# A nanobody against a Parcubacteria plasmid stabilization protein

The target is a plasmid stabilization protein from the Parcubacteria group.

Target sequence: MQVVRHRRFVKQAKKLPIALRLKARERVELLMRDARHPLLNDHPLHSPYDGCRSINITGDYRVVYRKITPDIIELRAIGTHPELYGD

Starting nanobody, numbered sequentially along the chain: QWQLVESGGGLVQAGGSLRLSCTASGRGIIINLMGWYRQTAGNEREWVAYITSGGRTRYADSVKGRFTISRDNAKNTVYLQMNSLKPEDTAVYYCAAIYRPPDDPDPDELFLSWGQGTPVTVSS

The predicted pose of the binder on its target:
């Protein structure tokens, strides 16, 4: 199982505290082992993220990702729920 | 800077064969994996097959047994041999590569790049 990153995700992640980046890495690793784990709340997204999914990190933070093969995911964005979805 | 260039698409009758090729041209890029995707109008790109730098292959269920992916390490080229083609294989076929940028300090930072696509039409 491999992870690729969109440049938007990289830029957004660099703005976050190191503790939050480490937590995000932990949750992505959990996703790769057990996508059904309750902490993830892994679910599909709709417009403007059609074809993408969301997982919970901690608090209001989410990672938006896409499955590109059965073995590979692409991390597309990270941020708070309002930052990503405009609430 | 570098690019992926696909070739080999065209029109073929059902039951026929085509061989697609994709060459990675450019300098200083470490390519981890190359693969093929396809797309019909109004739909998301569908994964078809990939091959790793170590030579491991995987296929989507819809093409398994009919398509074969291979690579020529000397030419930085991957091939998709498509046999027993069906009208539902009609699509634009895209080459993709997972790579590490040169001089990137994070070895886990992998990116995805796409070719321009090569159309394949399978007539009934």

All structures and outcomes described here are computed predictions, not experimental measurements.

(1) The nanobody receives asparagine in place of Leu33, leucine in place of Phe111 and lysine in place of Leu112. Leu33, in CDR1, grazes target Ile72; in CDR3, Phe111 rests against target Arg5, Arg7 and Val10, and Leu112 against Ile68. The predicted effect is negative. No reliable bound arrangement emerges, so contacts cannot single out a cause. The starting design remains the current lead.

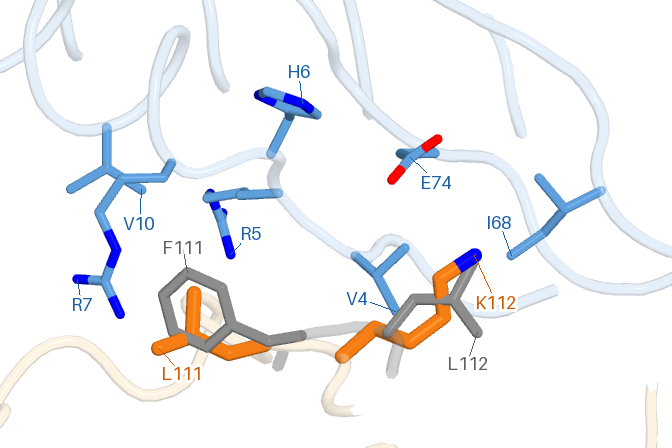
Lysine in place of Leu112 and leucine in place of Phe111 near target Arg5, Arg7 and Ile68, with old side chains gray, new ones orange and target residues blue. In every panel, a dashed line is a polar contact in that particular model; a bond that most other predictions lack is treated as absent in the text.

(2) Glutamate goes in place of Phe111, whose ring lies against target Arg5, Arg7 and Val10. The modelled interaction gets weaker, and the variant is set aside. It cannot be placed on the target with confidence; this version of the loop may depend on the ring's packing.

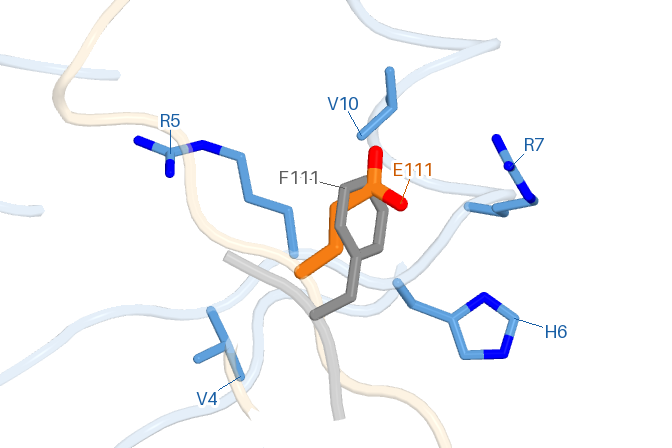
Glutamate in place of Phe111, near target Arg5, Arg7 and Val10.

(3) CDR3 takes aspartate in place of Pro105, tryptophan in place of Glu109 and proline in place of Leu110. Pro105 has no consistent partner, Glu109 touches target Val10, and Leu110 touches Gln2 while hydrogen bonding to Arg5, backbone to backbone. The predicted effect is positive, and this becomes the current lead. Trp109 nestles among target Val3, Arg5, Arg25, Val28 and Leu75, with a backbone hydrogen bond to Arg5. Pro110 keeps the existing backbone bond, and Asp105 makes no lasting contact. Burial of the large indole ring plausibly helps, though this variant cannot separate the substitutions.

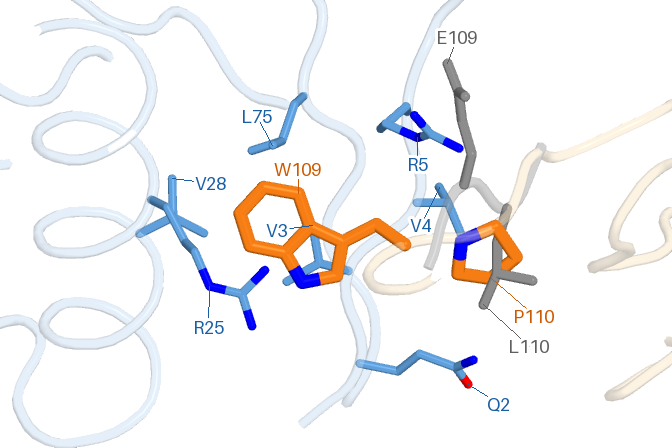
Tryptophan in place of Glu109 and proline in place of Leu110, near target Val3, Arg5, Arg25, Val28 and Leu75.

(4) Glutamate returns in place of Trp109, which spans the target patch from Val3 and Leu75 to the helix bearing Arg25 and Val28. The modelled interaction weakens. Glu109 touches only Arg5, forming a salt bridge, while binder Asp104 and Asp108 lose their bridges to Arg5 and Arg25. A charge pair apparently cannot replace broad nonpolar packing, and tryptophan stays.

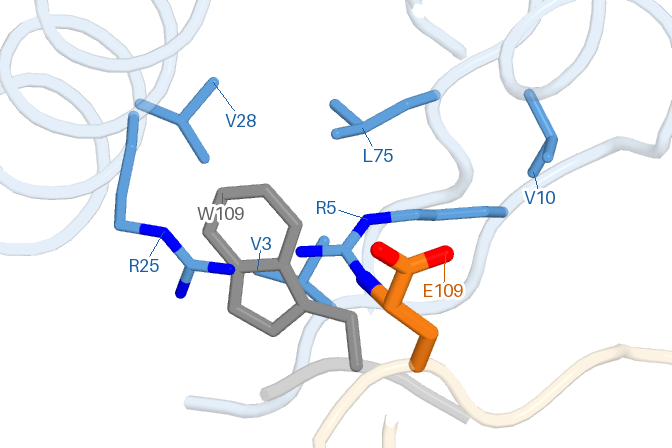
Glutamate in place of Trp109, near target Val3, Arg5, Arg25 and Leu75.

(5) This variant has leucine in place of Ile98, a CDR3 residue touching target Gln2, Val4 and Ile72. The predicted effect is about neutral, so the current lead stands. Leucine reaches only Gln2, which suggests that the other contacts from this position contribute little.

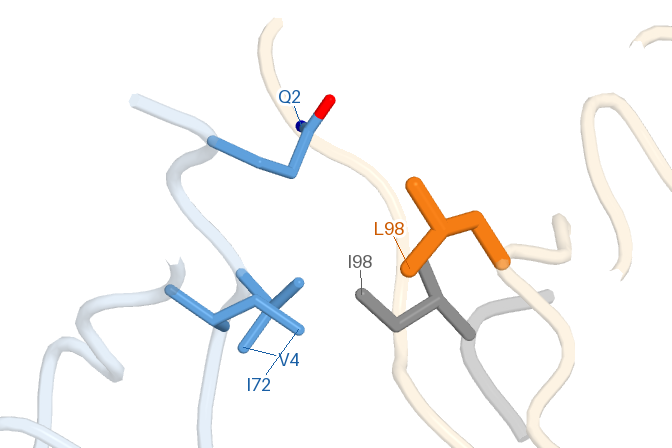
Leucine in place of Ile98, near target Gln2, Val4 and Ile72.

(6) Glutamates go in place of Asp104 and Asp108, and leucine in place of Pro110. The aspartates form salt bridges with target Arg5 and Arg25 respectively, and the proline bonds to the Arg5 backbone. Together they have a negative predicted effect and are dropped. Glu104 loses its bridge, Glu108 keeps its own, and Leu110 adds contact with Gln2. Binder Trp109 gains target Phe9 but loses Val3 and its hydrogen bond to Arg5, so it may be seated less well.

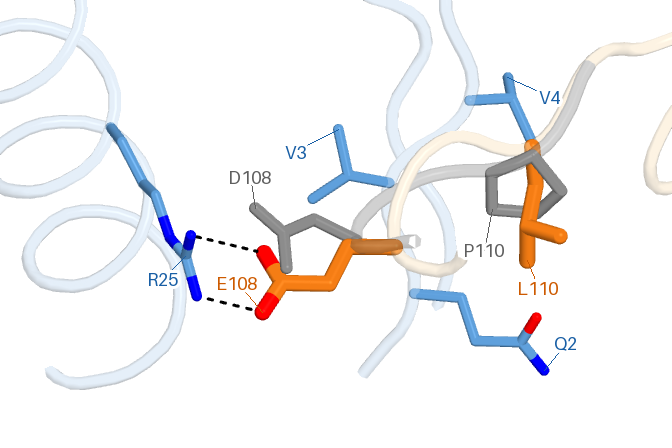
Leucine in place of Pro110 and glutamate in place of Asp108, near target Gln2, Val3 and Arg25.

(7) Valine goes in place of Leu112, which in the current lead leans on target Val4 and Ile68. The modelled interaction gets stronger, and the substitution is carried forward. Val112 touches Val4 and Glu74 and gains a backbone-to-backbone hydrogen bond with Arg5, while binder Trp114 now packs against and hydrogen bonds to Glu74. The shorter, beta-branched side chain favors an extended backbone and may let the loop lie closer to the target strand.

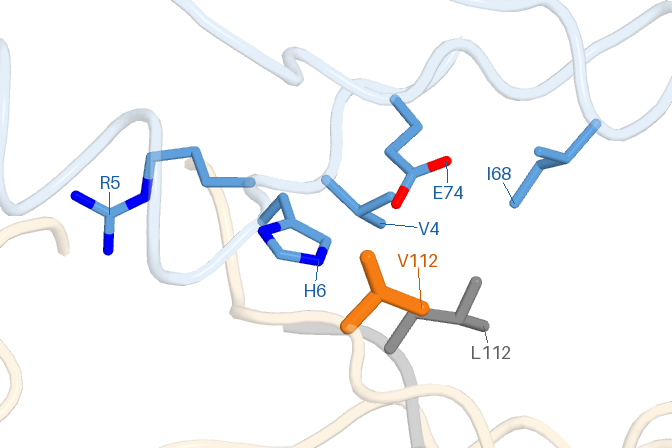
Valine in place of Leu112, near target Val4, Arg5, Ile68 and Glu74.

(8) The variant combines glutamate in place of Trp109, leucine in place of Pro110 and isoleucine in place of Val112. The tryptophan covers the target patch around Val28, the other two bond to the Arg5 backbone, and valine also touches Val4 and Glu74. The predicted effect is strongly negative. Glu109 reaches only Arg5, Leu110 adds Gln2 and Val4, and Ile112 keeps valine's packing without its backbone bond. Given variant 4, losing tryptophan probably explains part of the drop.

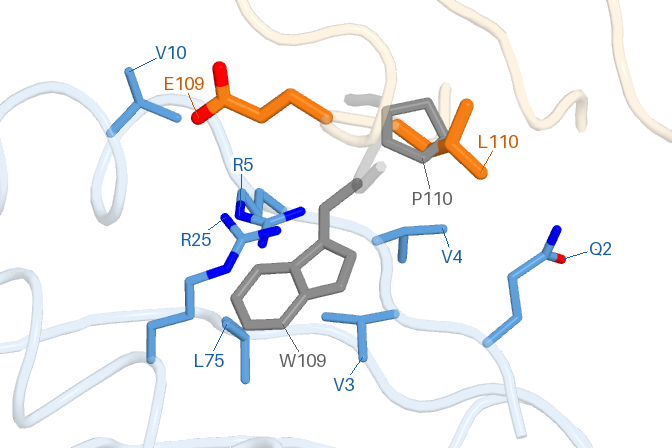
Glutamate in place of Trp109 and leucine in place of Pro110, near target Gln2, Val4, Arg5 and Leu75.

(9) Aspartate is tried in place of Trp109, which contacts target Val3, Arg5, Arg25, Val28 and Leu75. The modelled interaction gets much weaker. There is no dependable complex to inspect, but a short, charged side chain is presumably ill suited to covering this largely nonpolar patch.

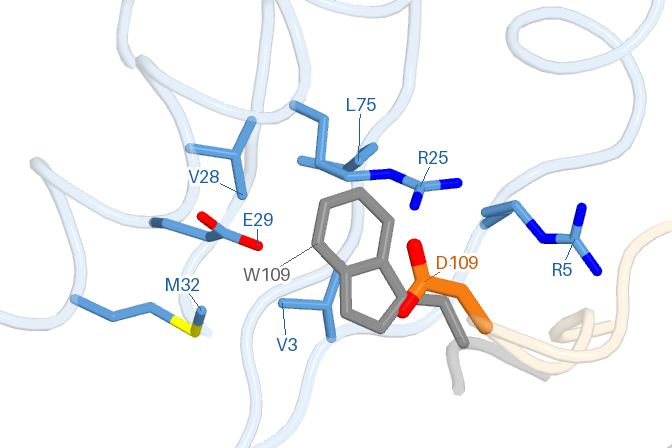
Aspartate in place of Trp109, near target Val3, Arg25, Val28 and Leu75.

(10) The current lead, still variant 7, receives glutamate in place of Phe111, which rests on target Arg5, Arg7 and Val10. The predicted effect is strongly positive, making this the new current lead. Glu111 forms a salt bridge with Arg7 and still touches Val10, and binder Tyr37 gains a hydrogen bond to target Thr69. The same substitution is unfavorable in variant 2. Perhaps Trp109 and Val112 now hold the loop well enough for the ring to be spared and the charge pair to form.

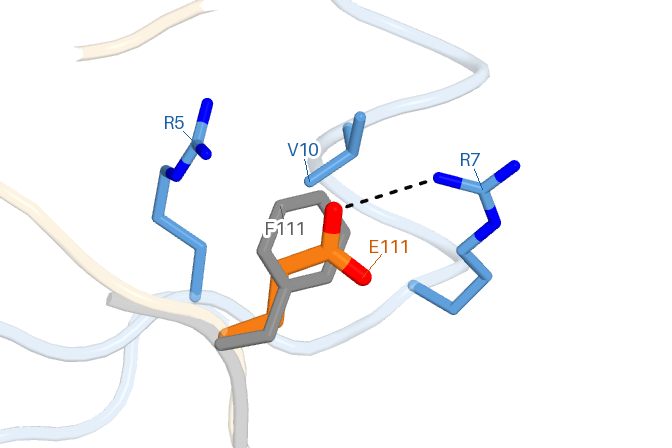
Glutamate in place of Phe111, beside target Arg5, Arg7 and Val10.

(11) Asparagine goes in place of Val112, which touches target Val4 and Glu74 and bonds to the Arg5 backbone. The result is a weaker modelled interaction. Asn112 keeps Val4 and the backbone bond but trades packing on Glu74 for a hydrogen bond. At target Thr69, binder Tyr37 swaps its hydrogen bond for packing and Tyr50 loses contact. The new polar bond may not repay the cost of stripping water from an amide.

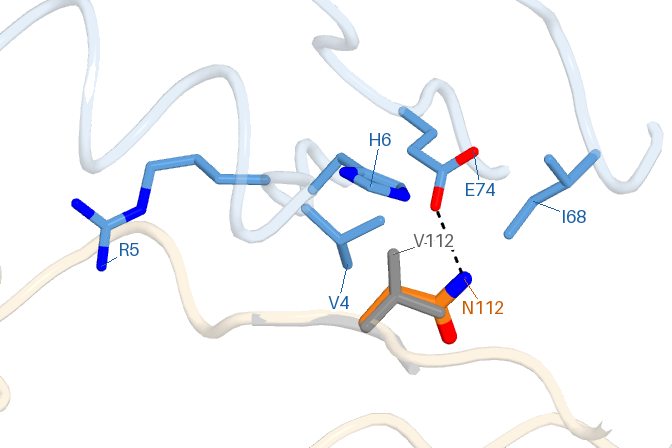
Asparagine in place of Val112, near target Val4, Arg5 and Glu74.

(12) With Glu111 present, glutamate goes in place of Trp109, still lodged among target Val3, Arg5, Arg25, Val28 and Leu75. The modelled interaction becomes far weaker. Glu109 retains only packing and a backbone hydrogen bond with Arg5, and binder Asp105 loses the salt bridge to Arg5 that it has in the current lead. The tryptophan seems to position its neighbors as well as cover the patch.

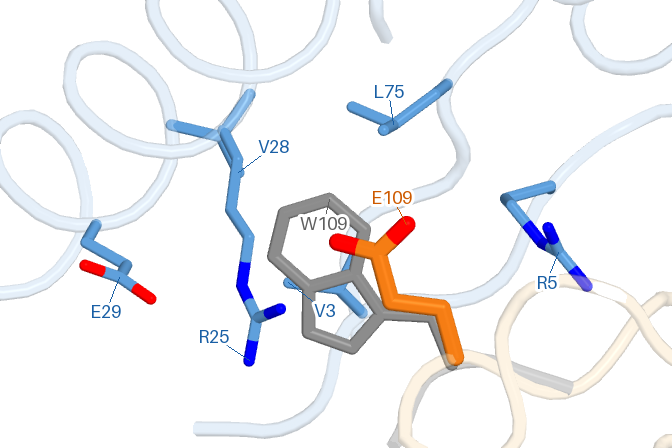
Glutamate in place of Trp109, near target Val3, Arg5, Val28 and Leu75.

(13) The substitution is glutamate in place of Asp108, the salt-bridge partner of target Arg25. The modelled interaction is essentially unchanged, and aspartate is kept. Glu108 preserves the bridge but comes near the like charge of target Glu29, so the extra length appears to offer no net benefit.

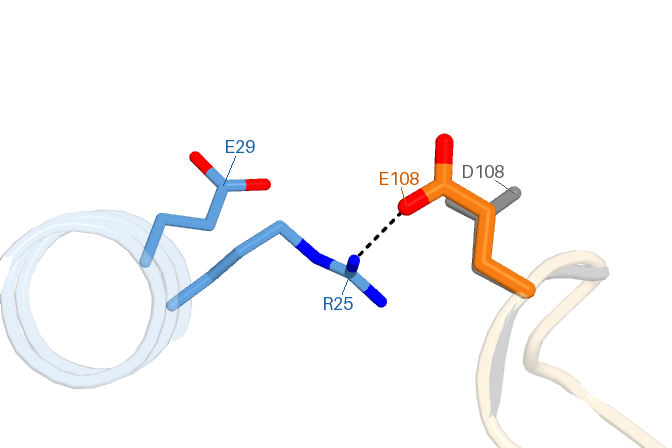
Glutamate in place of Asp108, near target Arg25 and Glu29.

(14) This variant carries threonine in place of Tyr50, glutamate in place of Asp106 and tryptophan in place of Val112. Tyr50, in CDR2, touches target Thr69; Asp106 pairs with Arg5 and Arg25; and Val112 lies along Val4, Arg5 and Glu74. A large negative effect is predicted, with no trustworthy placement on the target. Tryptophan may be too bulky for valine's site, although the other substitutions could also contribute.

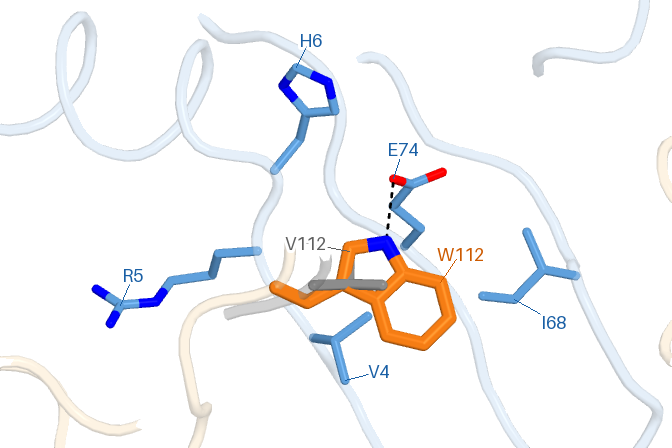
Tryptophan in place of Val112, near target Val4, Ile68 and Glu74.

(15) Glutamate goes in place of Trp109, leucine in place of Pro110 and phenylalanine in place of Glu111. The outgoing residues respectively cover the target's Val28 patch, bond to the Arg5 backbone and pair with Arg7. The modelled interaction weakens greatly, and the nanobody shifts on the target. Glu109 contacts only Arg5, Leu110 adds Gln2 and Val4, and Phe111 regains its earlier packing. Losing both the indole and the Arg7 bridge is the likely cause, as variants 10 and 12 suggest.

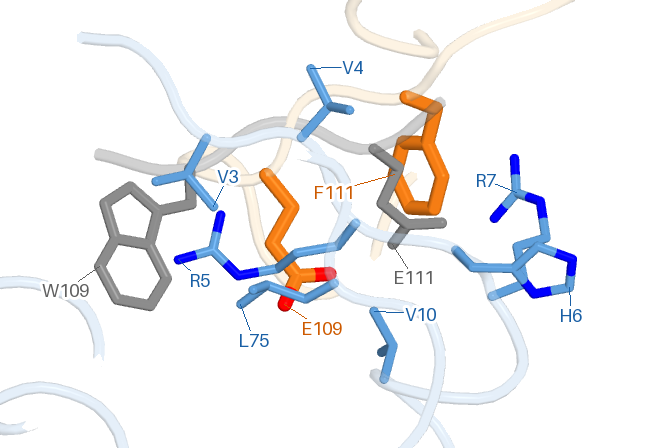
Glutamate in place of Trp109 and phenylalanine in place of Glu111, near target Arg5, Arg7, Val10 and Leu75.

(16) The nanobody takes threonine in place of Tyr50, isoleucine in place of Arg58 and methionine in place of Val112. Tyr50 touches target Thr69, Arg58 in CDR2 has no regular partner, and Val112 meets Val4, Arg5 and Glu74. The predicted effect is strongly negative. Neither new CDR2 residue holds a contact, and binder Tyr37 loses its hydrogen bond to Thr69. Met112 keeps Val4 and the backbone bond but touches Ile68 instead of Glu74. Looser contact at Thr69 and the longer side chain at 112 may both matter.

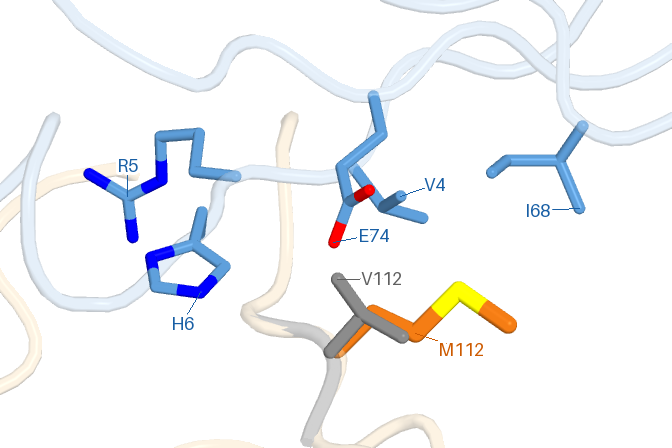
Methionine in place of Val112, near target Val4, Ile68 and Glu74.

(17) Tryptophan goes in place of Asp105, phenylalanine in place of Trp109 and glutamine in place of Val112. Asp105 pairs with target Arg5, Trp109 fills the patch around Val28, and Val112 sits against Val4 and Glu74. The modelled interaction gets much weaker. The bound geometry is too uncertain to explain why, and whether phenylalanine alone could serve at 109 remains open.

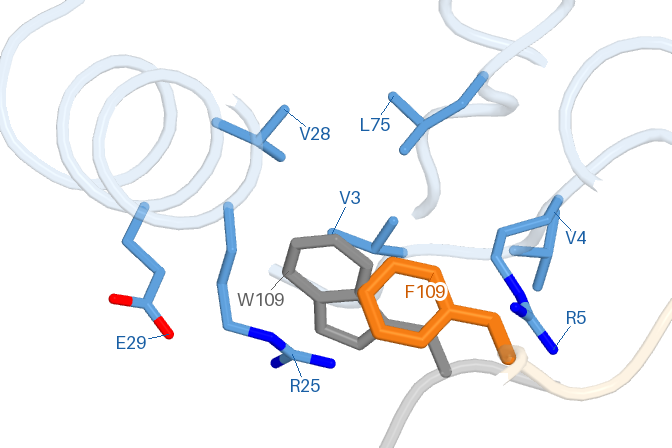
Phenylalanine in place of Trp109, with the variant overlaid on the earlier design's pose, near target Val3, Arg25, Val28 and Leu75.

(18) The substitutions are isoleucine in place of Arg58, methionine in place of Pro110 and glycine in place of Val112. Arg58 has no persistent contact, while the other two bond to the backbone of target Arg5. The predicted effect is negative and large, and no convincing complex forms. Replacing proline and valine with more flexible residues may loosen the loop, though no substitution is isolated here.

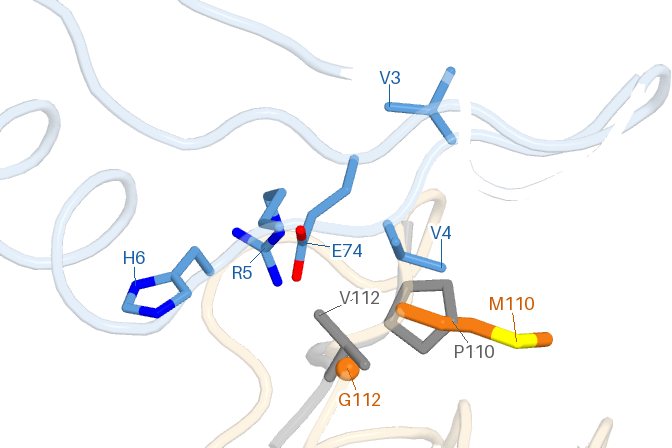
Glycine in place of Val112 and methionine in place of Pro110, near target Val4, Arg5 and Glu74.

The best design overall is variant 10, whose modelled interaction is far stronger than that of the starting nanobody. It carries forward Asp105, Trp109, Pro110, Glu111 and Val112, all in CDR3.

Final sequence: QWQLVESGGGLVQAGGSLRLSCTASGRGIIINLMGWYRQTAGNEREWVAYITSGGRTRYADSVKGRFTISRDNAKNTVYLQMNSLKPEDTAVYYCAAIYRPPDDDDPDWPEVSWGQGTPVTVSS

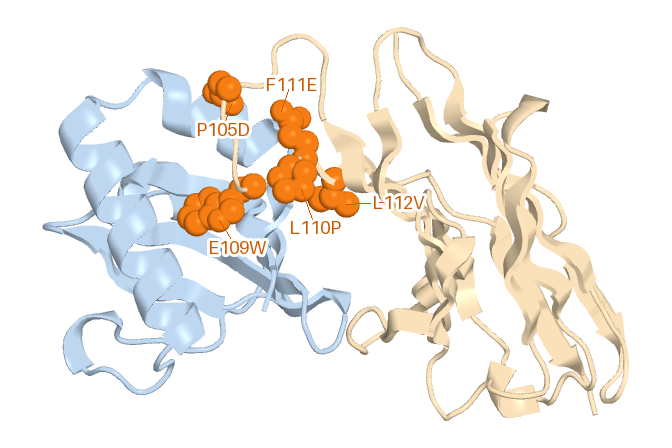
The whole final complex, with the target pale blue, the binder pale orange and side chains that differ from the start as orange spheres.

The predictions favor a binder whose CDR3 runs along the target strand around Arg5, with positions 109 to 112 carrying the interface. They favor tryptophan at 109 to cover target Val3, Val28 and Leu75, and a compact, nonpolar valine at 112 against Val4 and Glu74. Positions 110 and 112 supply backbone hydrogen bonds to Arg5; proline fits at 110, though it is never tested alone. With that loop in place, glutamate is favored at 111 to pair with target Arg7. Around this core, binder aspartates 103, 105, 106 and 108 meet the target's arginines, and the aromatic Tyr37, Trp47, Tyr50 and Trp114 line the target surface from Ile68 to Glu74.

The predictions argue against an acidic residue at 109, despite the nearby arginines, and against glutamate at 111 in the otherwise unchanged starting loop. At 112 they prefer valine to both leucine and asparagine. Other bulky, polar or flexible residues there also fare poorly, though only tested alongside other substitutions.